Q: What is the target, and where on it is the site?

A: It is a lasso peptide biosynthesis B2 protein from Rhodococcus, or possibly one domain of it. The modelled site combines a stretch of helix, several strands and nearby loops. Every structure and binding effect discussed here is a computational prediction, not a measurement.

Q: The target sequence is: MSFQTTFERPNRHVSPGMRLLATVCIALSRLLIRLRVTVLVRVLTFLSRTARAANHWQAERSRDAVVVSSIYCAEQNGCLLRSTSASLLCLVRYRRWPAWVVGVQSREPFAAHAWIEVDKVPVGEAKLIAQFRPLIEVPGRP

The binder is a nanobody, starting from: QVQLVETGGGLVQPGGSLRLSCTASGFTFKDNFMTWYRQAPGKQRELVAVIDVELGKTNYTDSVRGRFTISRDNTKNMVYLQMNSLKPEDTAVYYCNVLGGKSWGQGTQVTVSS

Predicted starting complex, target first:
Amino acid sequence: MSFQTTFERPNRHVSPGMRLLATVCIALSRLLIRLRVTVLVRVLTFLSRTARAANHWQAERSRDAVVVSSIYCAEQNGCLLRSTSASLLCLVRYRRWPAWVVGVQSREPFAAHAWIEVDKVPVGEAKLIAQFRPLIEVPGRP
Amino acid sequence: QVQLVETGGGLVQPGGSLRLSCTASGFTFKDNFMTWYRQAPGKQRELVAVIDVELGKTNYTDSVRGRFTISRDNTKNMVYLQMNSLKPEDTAVYYCNVLGGKSWGQGTQVTVSS
């Protein structure tokens, strides 16, 4: 049994088709994250209405594909690109939406971080995310 | 450049209410999330509430959910925090800011004491 953090390379094969989809979703996400945060949240909220909540497997596979397909998505500072891309890929590939979440450290310094969740459990980055309080949540339909 | 002025604090008995106001300038107000934080004596500043200024969506830290209400007036570039059912543990200096902002105002003191 192997425990991997989200900042390590996934130990799973990601098919060429899945990598292609991930690359497209990352490209779209690069455009989306240039928007102001409120506009981005509105766009993601609209998309989230089209799908029911993802299960853990769907969200994990989507996130893994994104991390493997872009070095920026593998790095801690790429959290917005990573989380947005994983949500889009999950929607496109599985027609499901993992909750997209932005949180802030509850104490100074109030750093912001973005991630995805299933059933209120972060997908990847669990130890880092424990120090953050969710502020903005964009869940799929129940 | 970003300027934040908090007002409305005061001394109140437990169970009382206060309404805080925040005047914000130096950024495009409606395109942002605005937040309230508080800092109790001897403690670090902590998050209280957030609002999507354009859409009006809100969220709160658990300790104030149901008691505090964040709101805004986009015509006046103002954010408010209505604080009901105040408890002694709510005693703090309250600050507003844009989400991710690094400039702070002076804050406004709220004291809940019998």

Numbering runs sequentially along each chain, with no antibody scheme. Does the binder substitution Lys57→Leu, in CDR2, make binding stronger or weaker?

A: The starting design has no reliable placement on the target, so Lys57 has no contacts to describe. Predicted binding is stronger, and this candidate becomes the running best. Leu57 makes no consistent contact at this stage, so the contacts leave the gain unexplained.

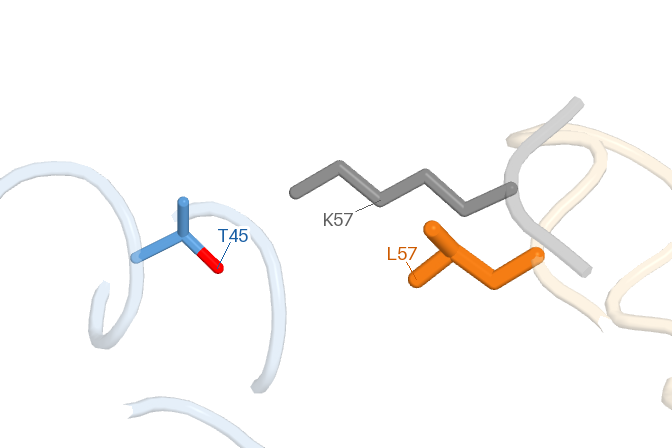
Lys57→Leu is shown with target Thr45, with the old side chain in gray, the new one in orange and the target in blue. Here and below, any dashes link polar atoms that lie close in one sampled model; a bond that most other predictions lack is treated as absent in the text.

Q: Is adding Asp52→Tyr, also in CDR2, worth a synthesis if I want tighter binding?

A: Asp52 only grazes target Thr38. The substitution is likely worth making: predicted binding improves, and it is carried forward. Tyr52 rests against target Val37 and Leu135 and hydrogen-bonds to both the side chain and backbone of Thr38. A large ring with a hydroxyl probably suits this partly hydrophobic, partly polar patch.

Elsewhere, binder Leu99 gains contact with target Ala111 and Ala112, and binder Lys30 comes near the similarly charged target Arg36. Binder Phe33 leaves target Val37, and binder Glu54 loses a salt bridge to target Arg42.

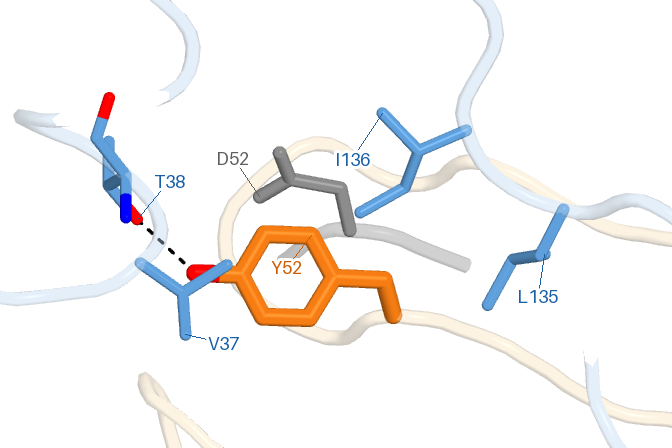
Asp52→Tyr is shown with target Val37, Thr38, Leu135 and Ile136.

Q: Should I prioritize Leu99→Tyr in CDR3?

A: Leu99 sits against target Val104, Phe110, Ala111 and Ala112. Predicted binding falls, so deprioritize this candidate. Tyr99 loses Val104, and binder Trp104 loses target Phe110, although binder Lys30 moves away from target Arg36. Tyrosine may be too bulky or too polar for this hydrophobic spot.

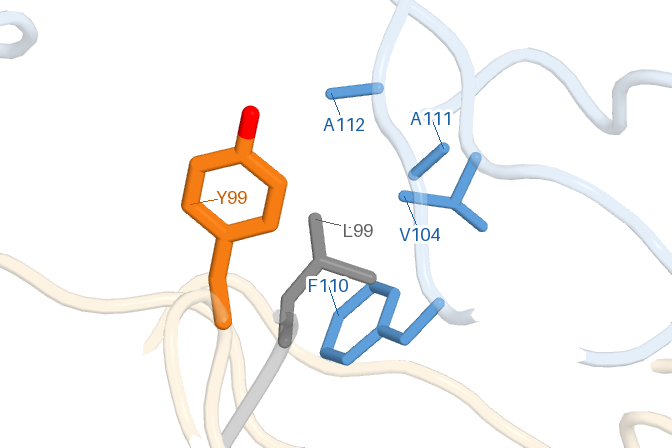
Leu99→Tyr is shown with target Val104, Phe110, Ala111 and Ala112.

Q: In CDR2, Leu55 leans on target Thr38. Is Leu55→Val a good or bad idea for binding?

A: A bad idea by the prediction, which drops sharply, so leucine stays. The candidate cannot be placed on the target with confidence. Valine is shorter and branches nearer the backbone, which might spoil the packing or the shape of the loop.

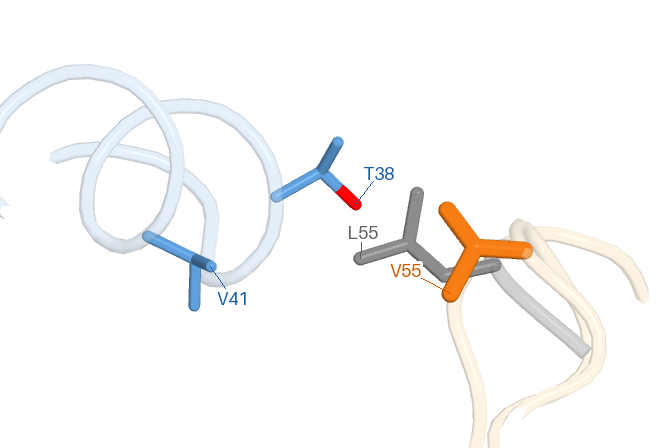
Leu55→Val is laid onto the earlier design's pose, with target Thr38 and Val41.

Q: How do Asp31→Glu in CDR1 and Asn59→Glu in CDR2 together affect the bound state?

A: Asp31 forms a salt bridge with target Arg36, while Asn59 touches target Pro134 and hydrogen-bonds to its backbone. The modelled bound state is destabilised, and neither substitution is kept. Glu31 only brushes Arg36, and Glu59 lies against target Arg133 instead of Pro134. Binder Leu47 loses Arg133, and binder Leu57 loses a contact it has by now made with target Ile136. The missing polar bonds plausibly matter, but the cost cannot be divided between the two substitutions.

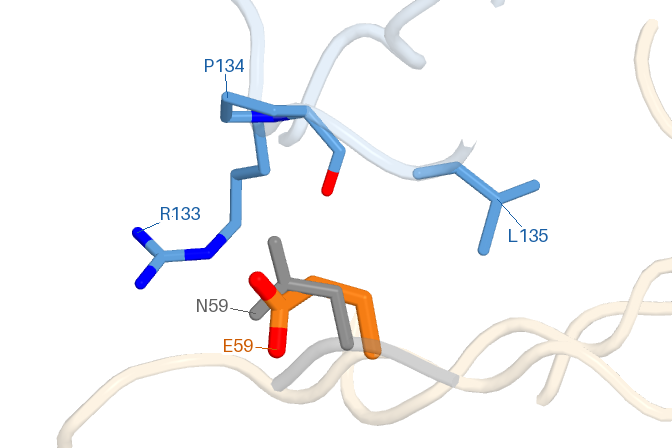
Asn59→Glu is shown with target Arg133, Pro134 and Leu135.

Q: In what direction, if any, does Asp31→Tyr move binding, given that aspartate's salt bridge to target Arg36?

A: Downward, in the prediction, so Asp31 stays. Tyr31 lies against Arg36 and hydrogen-bonds to it, but a neutral side chain apparently cannot make up for the lost charge pair.

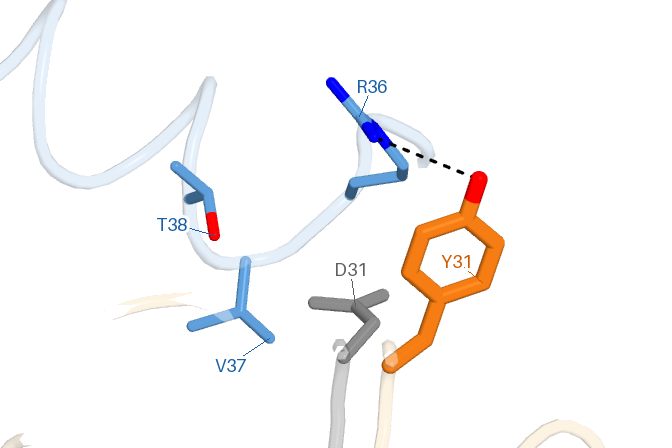
Asp31→Tyr is shown with target Arg36, Val37 and Thr38.

Q: Lys30 in CDR1 puts a positive charge near target Arg36. Is binding stronger or weaker with Lys30→Glu?

A: Neither: predicted binding is about equal, and the running best stands. Glu30 removes the like-charge pairing but hardly reaches Arg36 and forms no salt bridge. This position may be too peripheral for its charge to matter much.

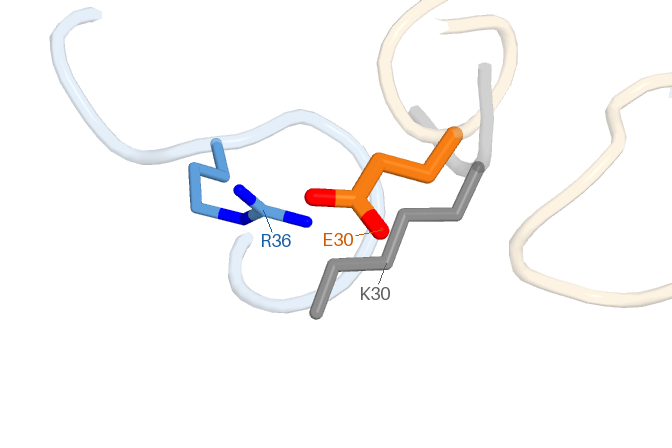
Lys30→Glu is shown with target Arg36.

Q: Is the Glu54→Asp candidate, in CDR2, worth making?

A: Glu54 touches target Thr38 and hydrogen-bonds to it. The substitution is likely worthwhile, since computed binding improves, and this becomes the running best. Asp54 keeps both interactions and adds a salt bridge to target Arg36. The charge is the same, so the shorter side chain probably positions its carboxylate better between the two partners.

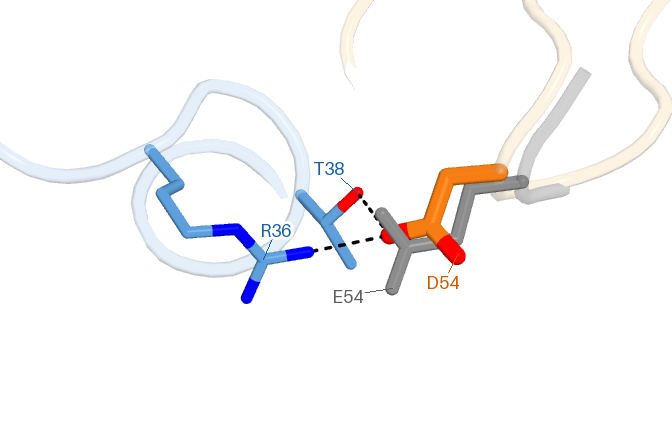
Glu54→Asp is shown with target Arg36 and Thr38.

Q: Binder Leu55 still rests on target Thr38. Does Leu55→His deserve priority?

A: No, predicted binding falls steeply, and the substitution is dropped. No dependable bound arrangement emerges, so there are no new contacts to interpret. With valine also faring badly, the position seems to need leucine's shape, beyond hydrophobicity alone.

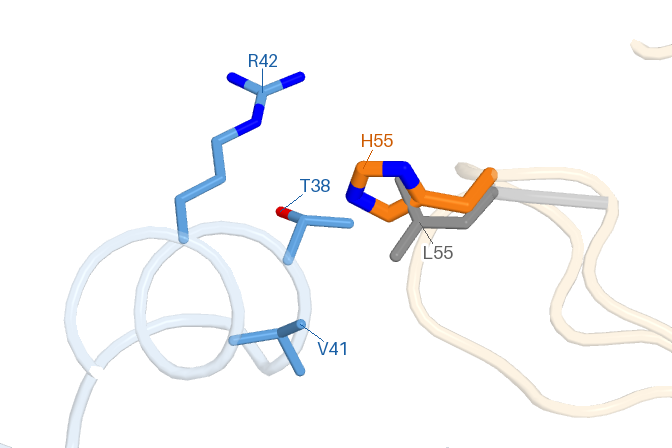
Leu55→His is shown with target Thr38, Val41 and Arg42.

Q: What about Asn32→Ser in CDR1 with Leu99→Ile in CDR3: good idea or bad?

A: Asn32 has no persistent target contact, while Leu99 touches target Val104, Phe110, Ala111 and Ala112. It looks a good idea: predicted affinity rises, and both join the running best. Ser32 likewise has no lasting contact, and Ile99 keeps all of leucine's partners except Phe110. Isoleucine might fit better, or serine might help its loop, but the contacts do not explain the gain and neither substitution is tested alone.

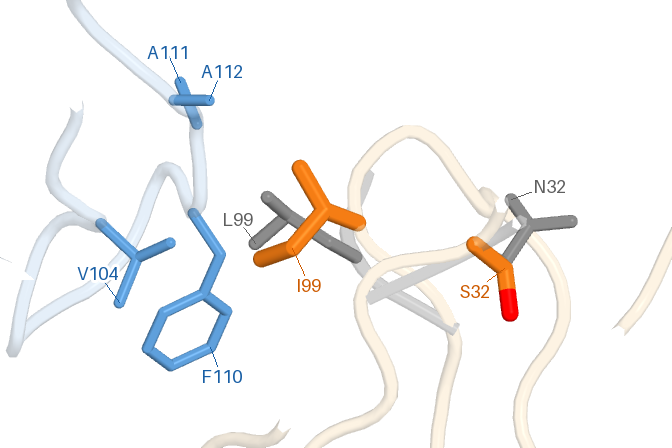
Leu99→Ile and Asn32→Ser are shown with target Val104, Phe110, Ala111 and Ala112.

Q: How would you characterise the bound state after Asn59→Ala, which removes the binder's hydrogen bond to the backbone of target Pro134?

A: Its predicted stability is essentially unaltered, so Asn59 stays. Ala59 touches target Leu135, and binder Leu47 gains contact with target Val104. The new hydrophobic packing may offset the lost bond, or that bond may contribute little.

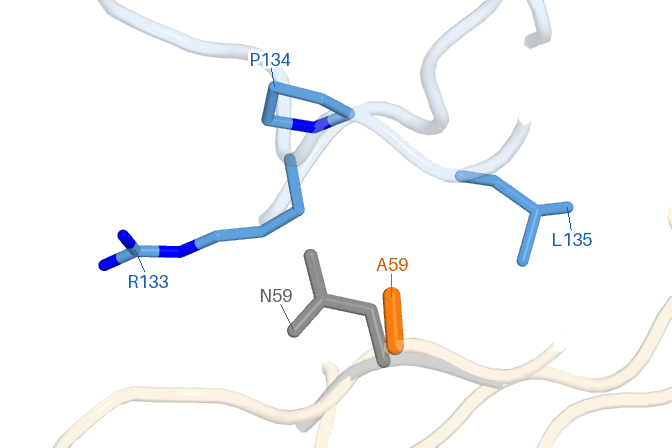
Asn59→Ala is shown with target Arg133, Pro134 and Leu135.

Q: Binder Leu57 lies against target Ile136. Which way, if any, does Leu57→Phe move binding?

A: Predicted binding stays about level, and leucine is retained. Phe57 reaches target Leu135 as well as Ile136. Binder Tyr52 also picks up Ile136, and binder Leu55 picks up target Val41. These extra contacts bring no clear benefit, perhaps because leucine already buries enough of this surface.

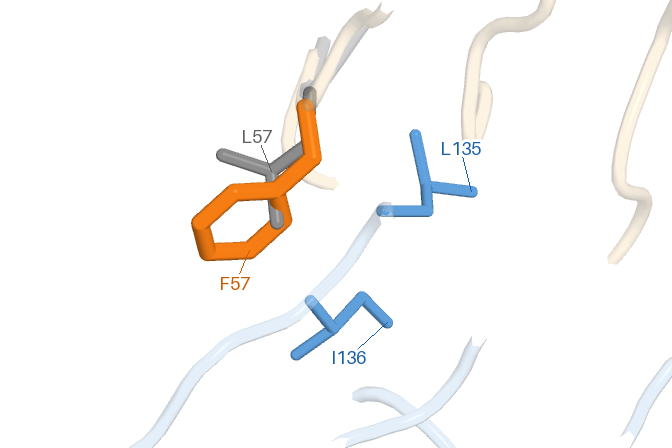
Leu57→Phe is shown with target Leu135 and Ile136.

Q: Asp54→Glu with Leu57→Lys restores two of the binder's starting residues. Stronger or weaker?

A: Asp54 engages target Arg36 and Thr38, and Leu57 touches target Ile136. Binding is predicted to be weaker, so the running best stands. Glu54 still touches Thr38 but has neither the salt bridge nor the hydrogen bond, and Lys57 shifts to target Leu135.

Binder Tyr52 trades its packing on Thr38 for Leu135 and Ile136, binder Leu55 moves from Thr38 to target Val41, and binder Lys30 leaves Arg36. A looser hold around Arg36 and Thr38 may explain the loss, which agrees with the earlier single substitutions at both positions.

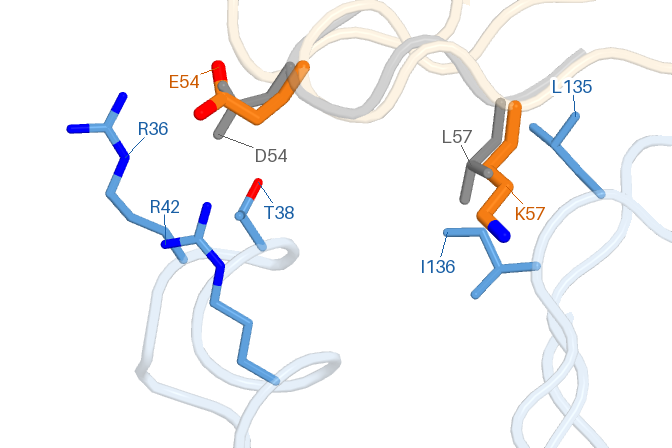
Asp54→Glu and Leu57→Lys are shown with target Arg36, Thr38, Arg42, Leu135 and Ile136.

Q: Binder Asp31 both rests against target Arg36 and forms a salt bridge with it. Is Asp31→Asn worth synthesizing?

A: No, it is expected to bind worse and is not kept. Asn31 makes only glancing contact with Arg36. Asparagine is nearly the same size as aspartate but neutral, which suggests that charge matters here.

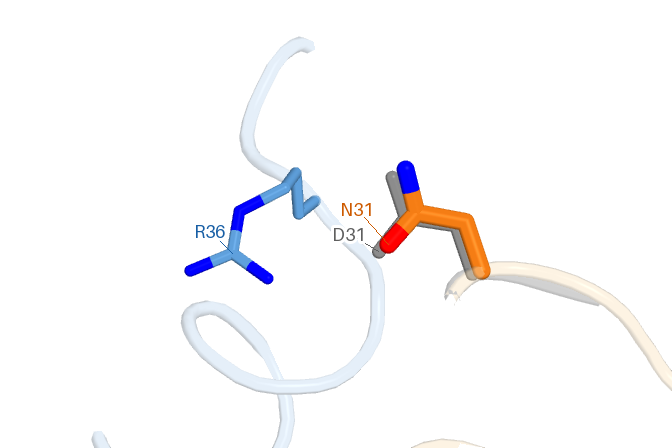
Asp31→Asn is shown with target Arg36.

Q: Should Asp54→Ser be a priority among binders to make?

A: Asp54 pairs with target Arg36 while touching and hydrogen-bonding to Thr38. Predicted binding falls, so set this candidate aside. Ser54 keeps only the hydrogen bond, and the packing of binder Tyr52 shifts from Thr38 to target Leu135 and Ile136. Like glutamate, serine lacks the salt bridge to Arg36, which is probably aspartate's advantage.

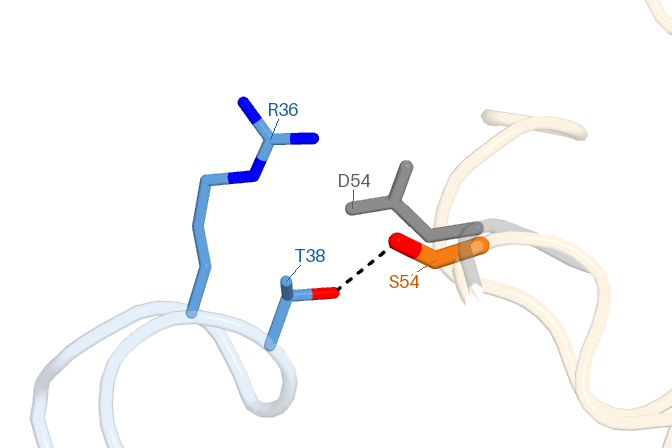
Asp54→Ser is shown with target Arg36 and Thr38.

Q: Which design is best overall?

A: The one carrying Asn32→Ser, Asp52→Tyr, Glu54→Asp, Lys57→Leu and Leu99→Ile. Its predicted binding is far better than that of the starting design, and its interface is modelled with confidence.

Its sequence is: QVQLVETGGGLVQPGGSLRLSCTASGFTFKDSFMTWYRQAPGKQRELVAVIYVDLGLTNYTDSVRGRFTISRDNTKNMVYLQMNSLKPEDTAVYYCNVIGGKSWGQGTQVTVSS

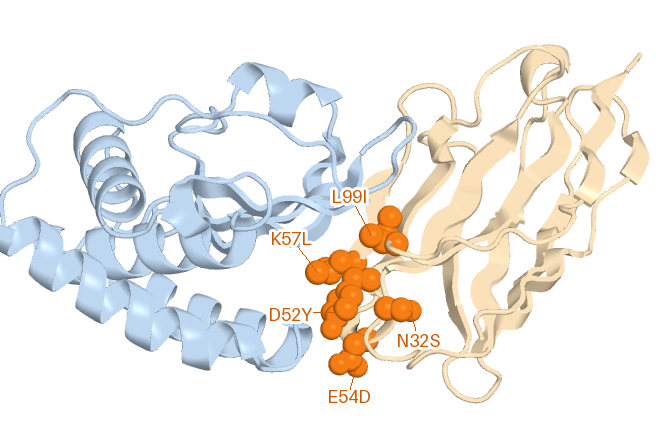
The whole final complex is shown with the target in pale blue, the binder in pale orange and the side chains that differ from the start as orange spheres.

Q: What does this target want from a binder?

A: Around target Arg36 and Thr38, the predictions favor short acidic side chains at binder positions 31 and 54, both paired with the arginine. They also favor tyrosine at 52, packing on target Val37 and Thr38 and hydrogen-bonding to the latter, and leucine at 55 against the same threonine.

The rest of the modelled interface is largely hydrophobic. Binder Ile99 covers target Val104, Ala111 and Ala112, while binder Phe33, Val50 and Leu57 share the surface around target Leu135 and Ile136. From the binder's framework, Tyr37, Arg45 and Trp104 meet target Phe110, and Leu47 makes a backbone hydrogen bond with target Ser106, though no candidate tests those framework positions.

The predictions argue most strongly against valine or histidine at binder position 55. They also disfavor neutral or longer side chains at 31 and 54, lysine at 57 and tyrosine at 99. Glutamate at 30, phenylalanine at 57 and alanine at 59 are tolerated without gain. Overall, they favor well-placed charges and well-fitting hydrophobic side chains over simply adding contacts.